The starting design is a 121-residue nanobody set against a DinB-like domain-containing protein from Pedobacter. Its CDR2 rests on a helical face of the target, while CDR1, CDR3 and part of the framework gather around a long loop. Every complex here is a computer model, and every binding outcome is a prediction drawn from those models, not a measurement.

The target sequence: MIDFANELRKAYNTDAWHGNNVSTVIASVKVAQAFARPISDAHSIAELVLHLSSWTEEVISRLSGNLPKEPRNGGWPVPFNETEEYWKAIVTEFSQVNEDLLILVKQFSEYQWRAKLFTGPIPTALLSHFELLNGLIQHHAYHAGQIALLSKFKNHE

The starting nanobody: QVQLQESGGGLVQPGGSLRLSCAASGRVSSRNDMSWFRQAPGKEREFVAVASTSYIGTFYADSVQGRFTVSRDDAKNTVYLQMNSLKPEDTAVYYCAIQVYERGGRGKFYWGQGTQVTVSA

Modelled complex:
């Protein structure tokens, strides 16, 4: 069976197959870049990282046996301010929530990984624990690409 | 639909204390971050503090760090701001805010009517 905890760690902060893991991409971001919105119809980098943390929290809740709910602040939290201290707090939150997820799932047996979850209205959306986690792994990589691209815009402070 | 009701403002002397309250009703839960902002005469509204159940927890503007404490009572959907060691520059209208999501968009702040805090020298 695939080691899904290790696959999450690859996407999160180790050797992702596609290149830079999401943590490495976030670490390259300057504070001024984090809050800028250089593409008017797109989210800022800070909004993307908050979004990742919010969905990771919800995945923890579902894998812990809770019914699906909207993520904290609807999944797209808006920054309260644009300070370096707050950016550091956002990055720290992202790391803390991912480490908690890893702690939760590294003890899962093959039976637990294959077990189905209540993921939506009965009976249309049953996922295994591993399918839900794999979805989050894909979500991390998806937004890491967006963050990497946005980080190429220069800010003129 | 969300409604916010602030209370606890008033007139105090420098060095004094006040405790603000804000009760939220409507489509809200402990998963919605609640925060305090303030607006001094002739200035733009500025962030003061947030109470969250996330890993960030509480977070404060530099100007109030160590003097103000934000807390929540989730059973009552109420956020508090304990303001100690008040200074004349803390004089402002204090607003409670809650962030609510609209599907497909950024989160949106809903605001209370505000409560006046005056610190007179």
């Amino acid at each position: 069976m695939i080691d899904f905890a290790n696959e999450l760690r690859k996407a999160y902060n180790t050797d992702a197959w596609h290149g830079n893991n999401v943590s490495t991409v976030i670490a390259s971001v300057k504070v001024a870049q984090a809050f800028a919105r250089p593409i008017s119809d797109a989210h800022s980098i800070a909004e993307l990282v908050l979004h990742l943390s919010s969905w990771t929290e919800e995945v923890i809740s579902r894998l812990s046996g809770n019914l699906p709910k909207e993520p904290r602040n609807g999944g797209w939290p808006v920054p309260f301010n644009e300070t370096e201290e707050y950016w550091k707090a956002i990055v720290t939150e992202f790391s803390q929530v991912n480490e908690d997820l890893l702690i939760l799932v590294k003890q899962f047996s093959e039976y637990q990984w294959r077990a189905k979850l209540f993921t939506g209205p009965i009976p249309t959306a049953l996922l295994s624990h591993f399918e839900l986690l794999n979805g989050l792994i894909q979500h991390h990589a998806y937004h890491a690409g967006q963050i990497a691209l946005l980080s190429k815009f220069k800010n003129h402070e | 639909q969300v409604q916010l009701q602030e209370s606890g403002g008033g007139l105090v002397q420098p060095g004094g204390s006040l405790r603000l309250s804000c009760a939220a009703s409507g489509r809200v839960s402990s998963r919605n971050d609640m925060s305090w902002f303030r607006q001094a005469p002739g200035k733009e509204r500025e962030f003061v503090a947030v109470a969250s159940t996330s890993y960030i927890g509480t977070f404060y503007a530099d100007s109030v760090q160590g003097r103000f404490t934000v807390s929540r009572d989730d059973a009552k959907n109420t956020v508090y701001l304990q303001m100690n060691s008040l200074k004349p520059e803390d004089t402002a209208v204090y607003y409670c805010a809650i962030q609510v999501y609209e599907r497909g968009g950024r989160g949106k702040f809903y605001w209370g009517q505000g409560t006046q805090v005056t610190v007179s020298a």

Residues are numbered sequentially along each chain, not by an antibody scheme. The binder's D33, S35, F47, V50 and F109 surround F80 in the target's loop, and CDR3 follows that loop from N73 to V78. The binder's Y55, I56 and F59 cover the target's helix from E85 to D100. Each mutant is made from, and compared with, the best design so far, which we call the template.

The first mutant is I56V/R106H. The binder's I56 sits against the target's A89 and E93, and its R106 forms a salt bridge with the target's E47 while touching R37 and V78. Predicted engagement of the target falls sharply, and the model finds no reliable placement for the binder. Valine offers less nonpolar surface, and histidine is shorter than arginine and mostly neutral, so either mutation could be responsible.

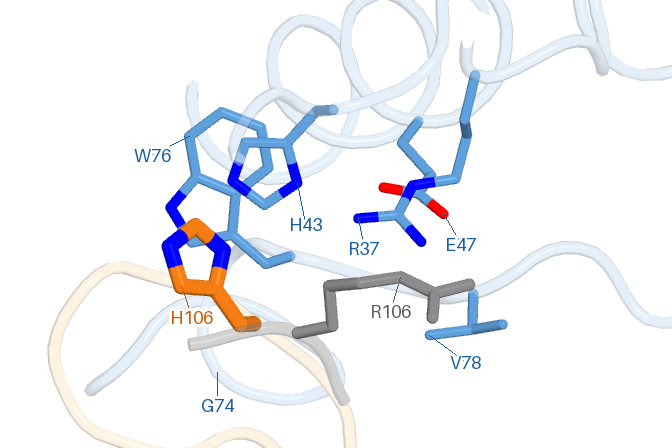
R106H, overlaid on the template's pose near the target's R37, E47 and V78, with the old side chain gray, the new one orange and target residues blue. Here and below, any dashes link polar atoms that lie close in one sampled model; the text follows the consensus of the predictions, so the two can differ.

S52E changes a CDR2 serine that only grazes the target's R72. Swapping it in is expected to leave a much weaker binder, with no dependable pose. A salt bridge to R72 looks plausible on paper, but there may be too little room for a long, charged side chain here.

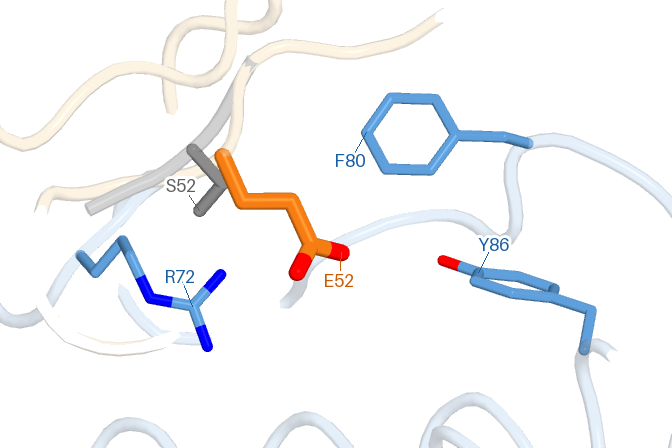
S52E, overlaid on the template's pose near the target's R72, F80 and Y86.

I56V alone removes one carbon from the isoleucine lying on the target's A89 and E93. The binder with I56V is predicted to underperform the template, and its placement is uncertain. Isoleucine's extra reach probably helps it meet the helix. The loss is milder than for I56V/R106H, which suggests that R106H did harm of its own.

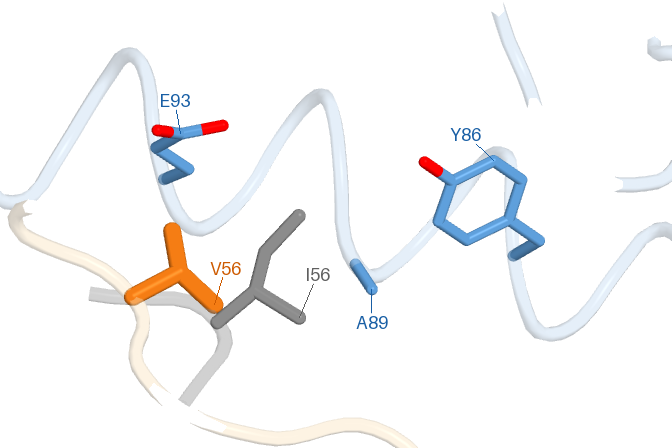
I56V beside the target's Y86, A89 and E93.

G107Y adds a ring to a CDR3 glycine whose backbone hydrogen-bonds to the backbone of the target's W76. In the model, this variant engages the target far less strongly than the template and has no settled pose. Backbone pairing brings two chains close together, so a large side chain may simply be in the way.

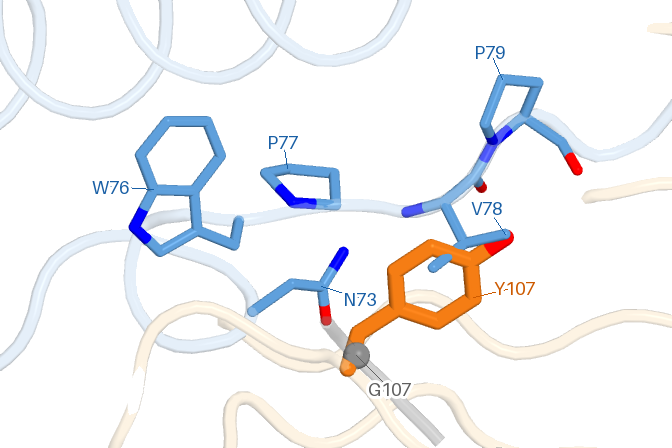
G107Y, overlaid on the template's pose along the target's W76, P77 and V78.

F59Y adds a hydroxyl to the binder ring that rests on the target's E85, Y86 and A89. Computed engagement drops steeply, leaving no trustworthy complex to inspect. The hydroxyl may crowd the helix or be buried without a hydrogen-bond partner.

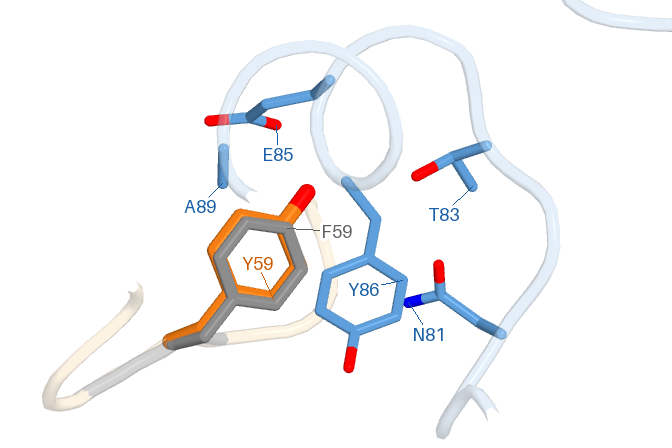
F59Y, overlaid on the template's pose near the target's E85, Y86 and A89.

Y55R replaces a CDR2 tyrosine that lies across the target's E93, Q96, V97 and D100 and hydrogen-bonds to D100. The swap is predicted to make a much stronger binder, and this mutant becomes the template. Arginine keeps the packing on E93, Q96 and V97 and forms salt bridges with the target's E57 and D100. A long side chain with a positive tip seems well matched to this acidic patch.

Other contacts shift as well. The binder's I56 reaches the target's Y86, and its T53 gains a backbone hydrogen bond to R72. Meanwhile, the binder's D33 loses its hydrogen bond to N73, and S54 pulls back from the target's R72 and E93.

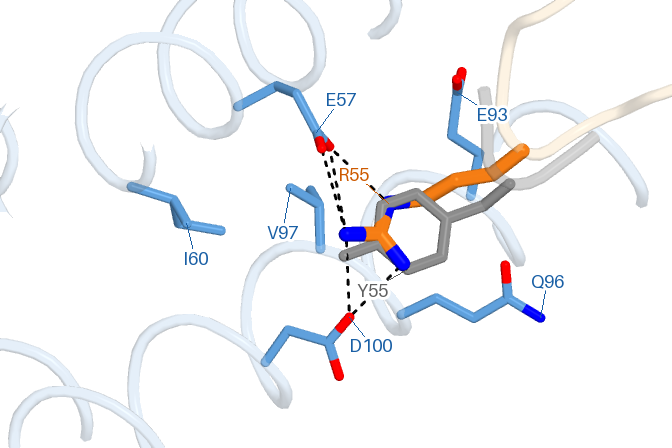
Y55R among the target's E57, E93, Q96, V97 and D100.

F59M trades the ring on the target's E85, Y86 and A89 for a flexible chain. The binder with F59M falls short of the template in predicted binding. Methionine keeps E85 and Y86 and reaches the target's F80, but it leaves A89, and the binder's S35 loses touch with F80. Being hydrophobic is apparently not enough, and the flat, rigid shape of phenylalanine may matter.

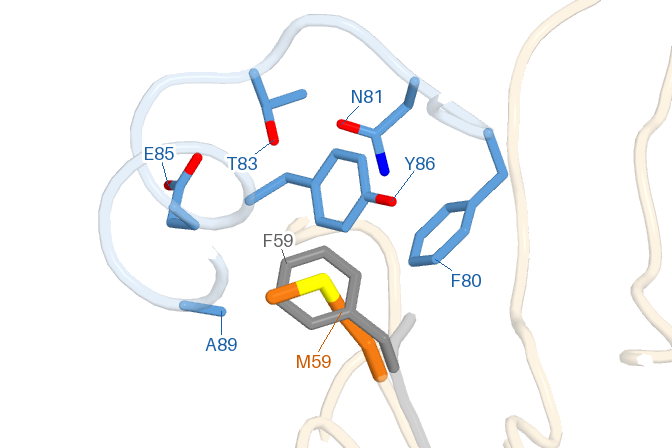
F59M near the target's F80, E85, Y86 and A89.

G107Y is now tried on the template carrying R55, where the glycine still pairs with the backbone of the target's W76. This variant is predicted to engage far less strongly than the template, again without a credible pose. The new salt bridges in CDR2 do not appear to offset a bulky residue in CDR3.

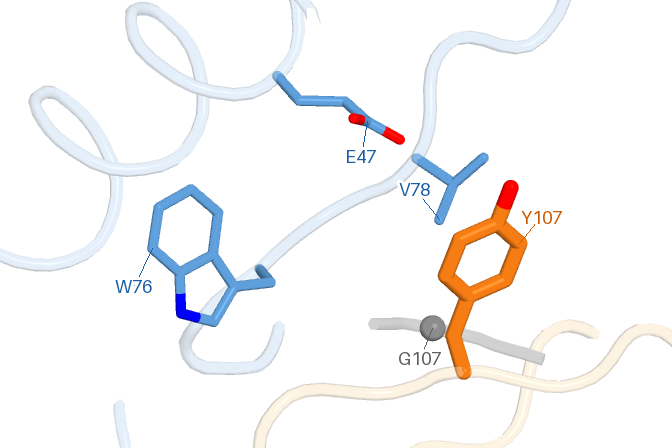
G107Y near the target's E47, W76 and V78.

Q99K alters a CDR3 glutamine that touches the target's V78 and hydrogen-bonds to its backbone. Modelled engagement weakens dramatically, and the binder cannot be placed with confidence. Glutamine's neutral amide can both donate and accept hydrogen bonds. Lysine only donates, and it would bring a charge into a largely nonpolar stretch of the loop.

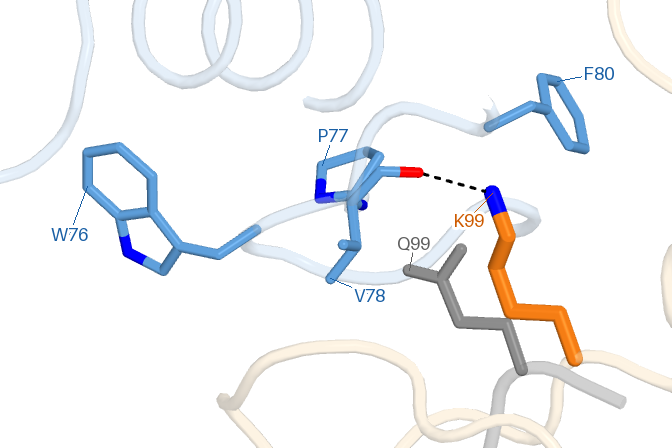
Q99K beside the target's W76, P77, V78 and F80.

V50I/R55P changes the binder valine on the target's F80, along with the arginine that bridges to E57 and D100. The pair is expected to leave a far weaker binder, and no convincing pose emerges. Proline cannot make those salt bridges and may bend CDR2, which makes it the likelier culprit, though V50I is not tested separately.

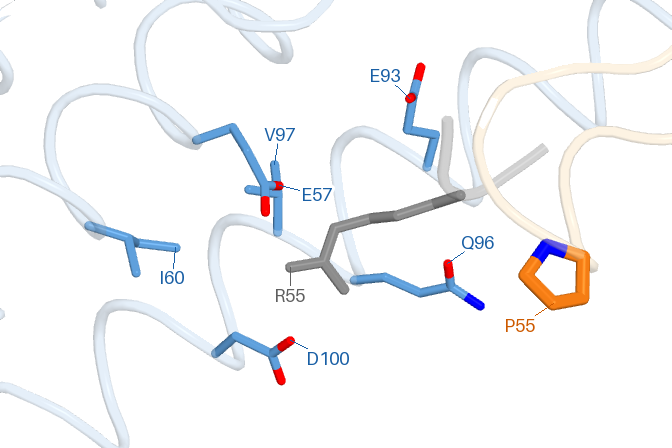
R55P, overlaid on the template's pose near the target's E57, E93 and D100.

S54V enlarges a CDR2 serine that now just brushes the target's R72, N73 and E93. The binder with S54V is predicted to trail the template by a wide margin, with its position unresolved. Such light contacts do not explain the loss. A side chain that branches next to the backbone may fit this part of CDR2 poorly.

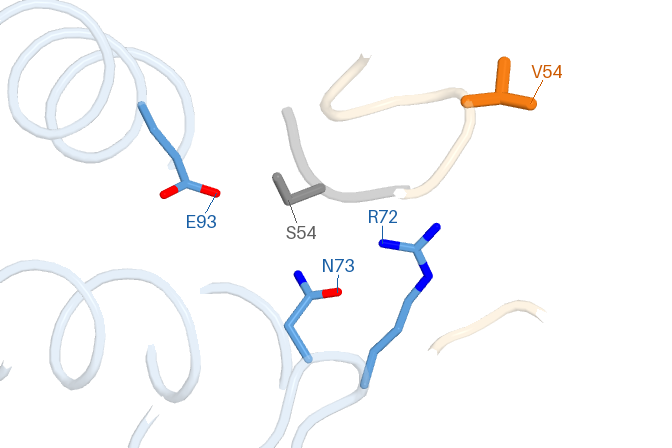
S54V, overlaid on the template's pose near the target's R72, N73 and E93.

D33P/G105Y combines mutations in CDR1 and CDR3. The binder's D33 at this stage packs only on the target's F80, and its G105 skims W76. This variant is predicted to engage more strongly than the template and takes its place. Proline stays on F80, and tyrosine makes only glancing contact with W76, so the contacts reveal little. Proline may be a better neighbor for an aromatic ring than a charged aspartate, and it may stiffen CDR1, but the gain belongs to the pair.

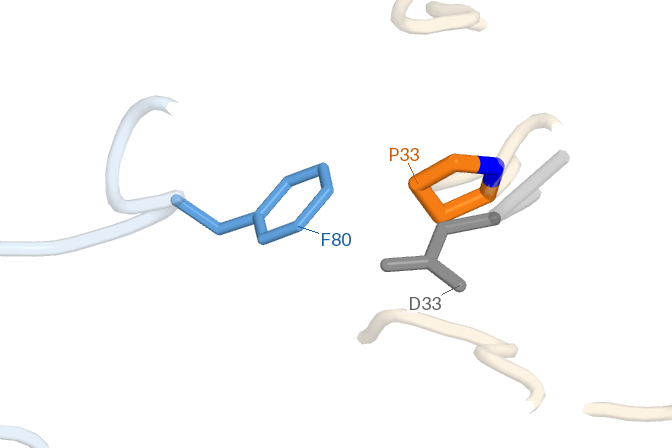
D33P against the target's F80.

S54T/G107L changes the serine that lightly touches the target's N73 and E93, together with the glycine paired with W76. Predicted engagement declines severely, and the model settles on no clear arrangement. Threonine branches as valine did at 54, and leucine adds bulk as tyrosine did at 107, so both are suspects.

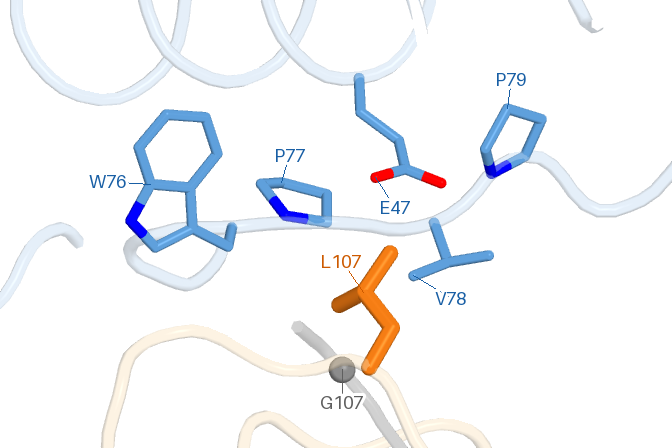
G107L, overlaid on the template's pose along the target's W76, P77 and V78.

In T53K/Y101F, the binder's T53 starts with a backbone hydrogen bond to the target's R72. Its Y101 lies on the target's N73, G74 and P77 and hydrogen-bonds to the backbone of N73. Swapping in both is expected to give a stronger binder, and the pair is carried forward. Phenylalanine keeps the packing without the hydrogen bond, while lysine only brushes N73. The binder's R31 gains a hydrogen bond to N73, although it also comes near the like-charged R72. The ring seems to matter more than the hydroxyl at 101, but neither mutation can be credited alone.

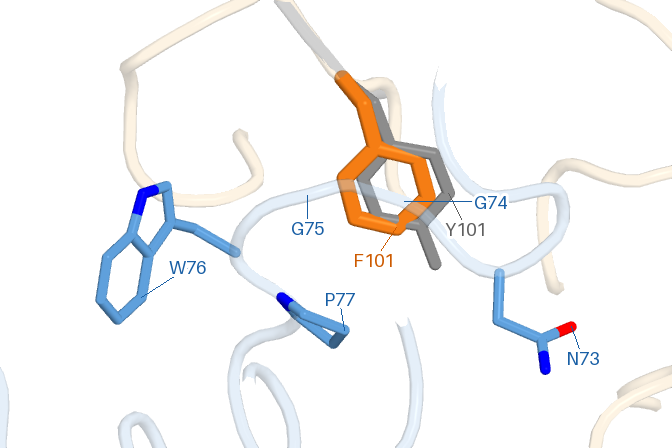
Y101F along the target's N73, G74 and P77.

F59Y/G107E alters the ring on the target's E85 and Y86 and the glycine that pairs with W76. The binder with both is computed to do far worse than the template and has no reliable pose. F59Y was already costly alone. Glutamate at 107 may add crowding, along with repulsion from the target's nearby E47.

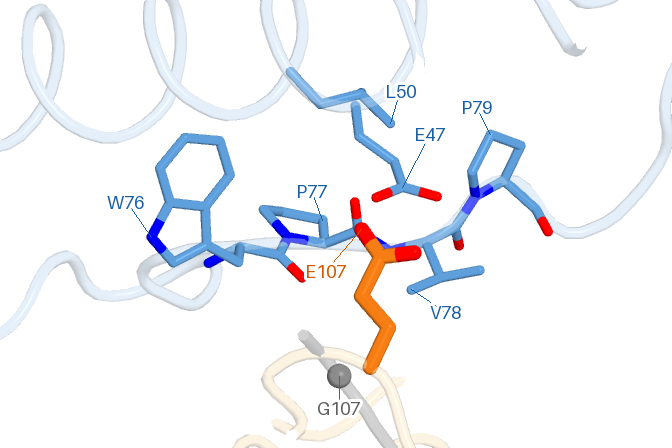
G107E, overlaid on the template's pose near the target's E47, W76 and V78.

I56L/F59I reshapes two hydrophobic residues on the helix. The binder's I56 now touches the target's Y86, A89, I90 and E93, and its F59 touches E85 and Y86. This variant engages less strongly than the template in the prediction. Leucine keeps the same partners, but isoleucine at 59 retains only Y86. The binder's R55 also loses its salt bridge to E57, its backbone hydrogen bond to E93 and its contact with Q96. Repacking here may shift CDR2 enough to disturb that arginine.

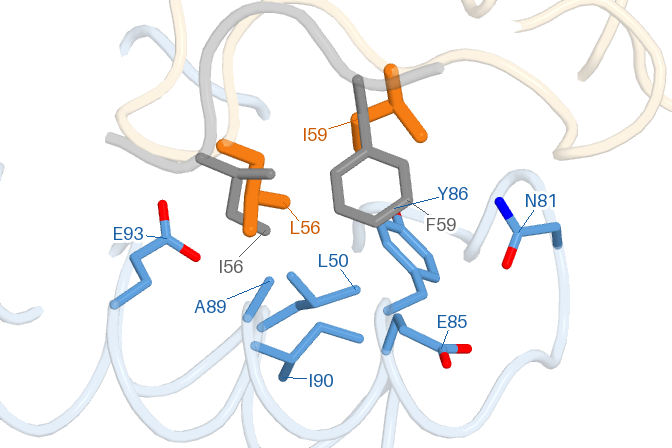
I56L/F59I against the target's E85, Y86, A89, I90 and E93.

S54A removes the hydroxyl from the serine at the edge of the target's N73 and E93. Predicted engagement is essentially unchanged, and the template keeps its serine. Alanine makes the same faint contacts. Taken with S54V, this suggests that position 54 needs a small side chain more than a hydrogen bond.

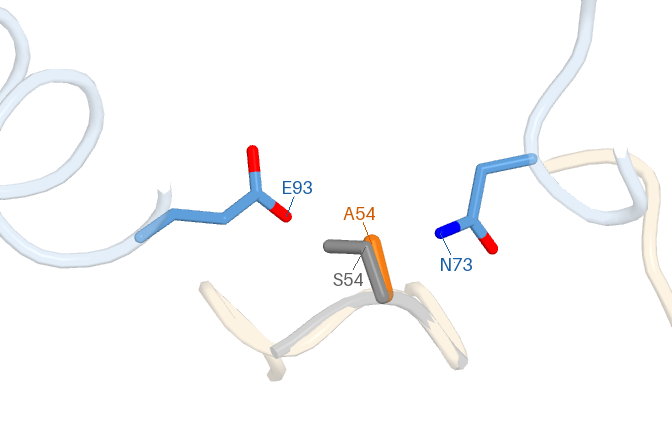
S54A near the target's N73 and E93.

K53Y/R106E changes the lysine that grazes the target's N73 and reverses the charge of the arginine that bridges to E47 and touches R37, H43 and V78. The swap is predicted to leave a weaker binder. Tyrosine at 53 still hardly meets N73, while glutamate at 106 gives up the arginine's contacts and lies on the target's W76. The binder's Y105 gains a backbone hydrogen bond to W76 and its F59 regains A89, but its R31 loses the bond to N73 and its R103 leaves the target's E70. The missing E47 salt bridge is a plausible cause, though K53Y may contribute.

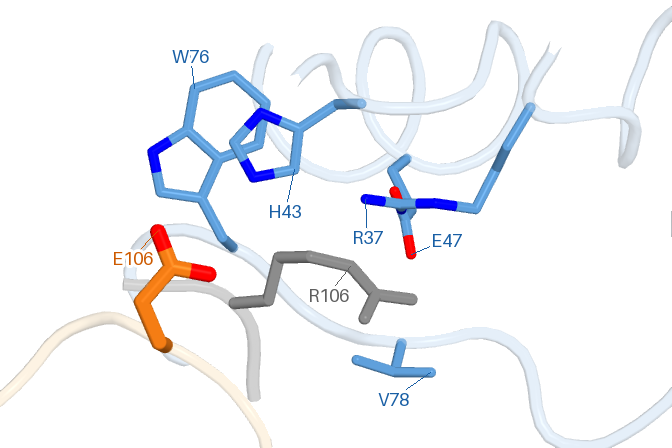
R106E near the target's R37, H43, E47, W76 and V78.

The best design overall is D33P/T53K/Y55R/Y101F/G105Y. It is predicted to bind far better than the starting nanobody, and its interface is modelled with confidence.

Its sequence: QVQLQESGGGLVQPGGSLRLSCAASGRVSSRNPMSWFRQAPGKEREFVAVASKSRIGTFYADSVQGRFTVSRDDAKNTVYLQMNSLKPEDTAVYYCAIQVFERGYRGKFYWGQGTQVTVSA

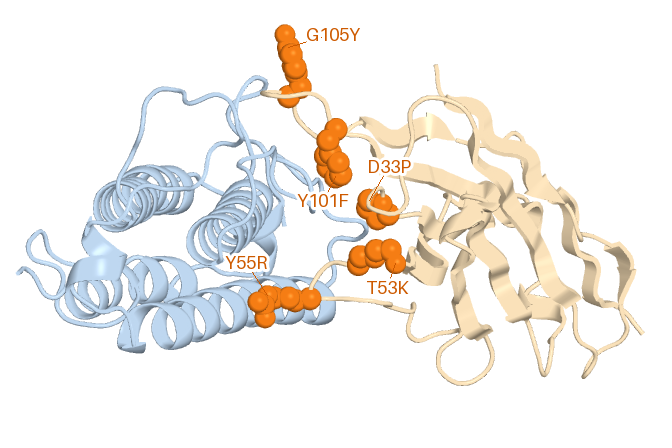
The whole final complex, with the target pale blue, the binder pale orange and the side chains that differ from the start as orange spheres.

On the target's helical face, the predictions favor arginine at binder position 55, reaching the acidic E57 and D100. This is the clearest gain from a single mutation. Beside it, they favor isoleucine at 56 and phenylalanine at 59, covering the target from E85 to E93. Even conservative replacements such as I56V and F59Y fare worse.

Along the target's loop, the preferred design surrounds F80 with the binder's P33, S35, F47, V50 and F109, and lays a ring at 101 over N73, G74 and P77. It keeps glutamine at 99 and glycine at 107 for hydrogen bonds to the target's backbone at V78 and W76. Arginines at 103 and 106 meet the target's E70 and E47. The support for P33, K53, F101 and Y105 comes only from paired mutations.

The predictions argue against bulk at binder position 107, branching at 54, glutamate at 52 and lysine at 99, and probably against giving up the positive charge at 55 or 106. Overall, they favor positive side chains at the target's acidic patches, closely fitted hydrophobic ones on the helix and around F80, and room for CDR3 to lie against the loop's backbone.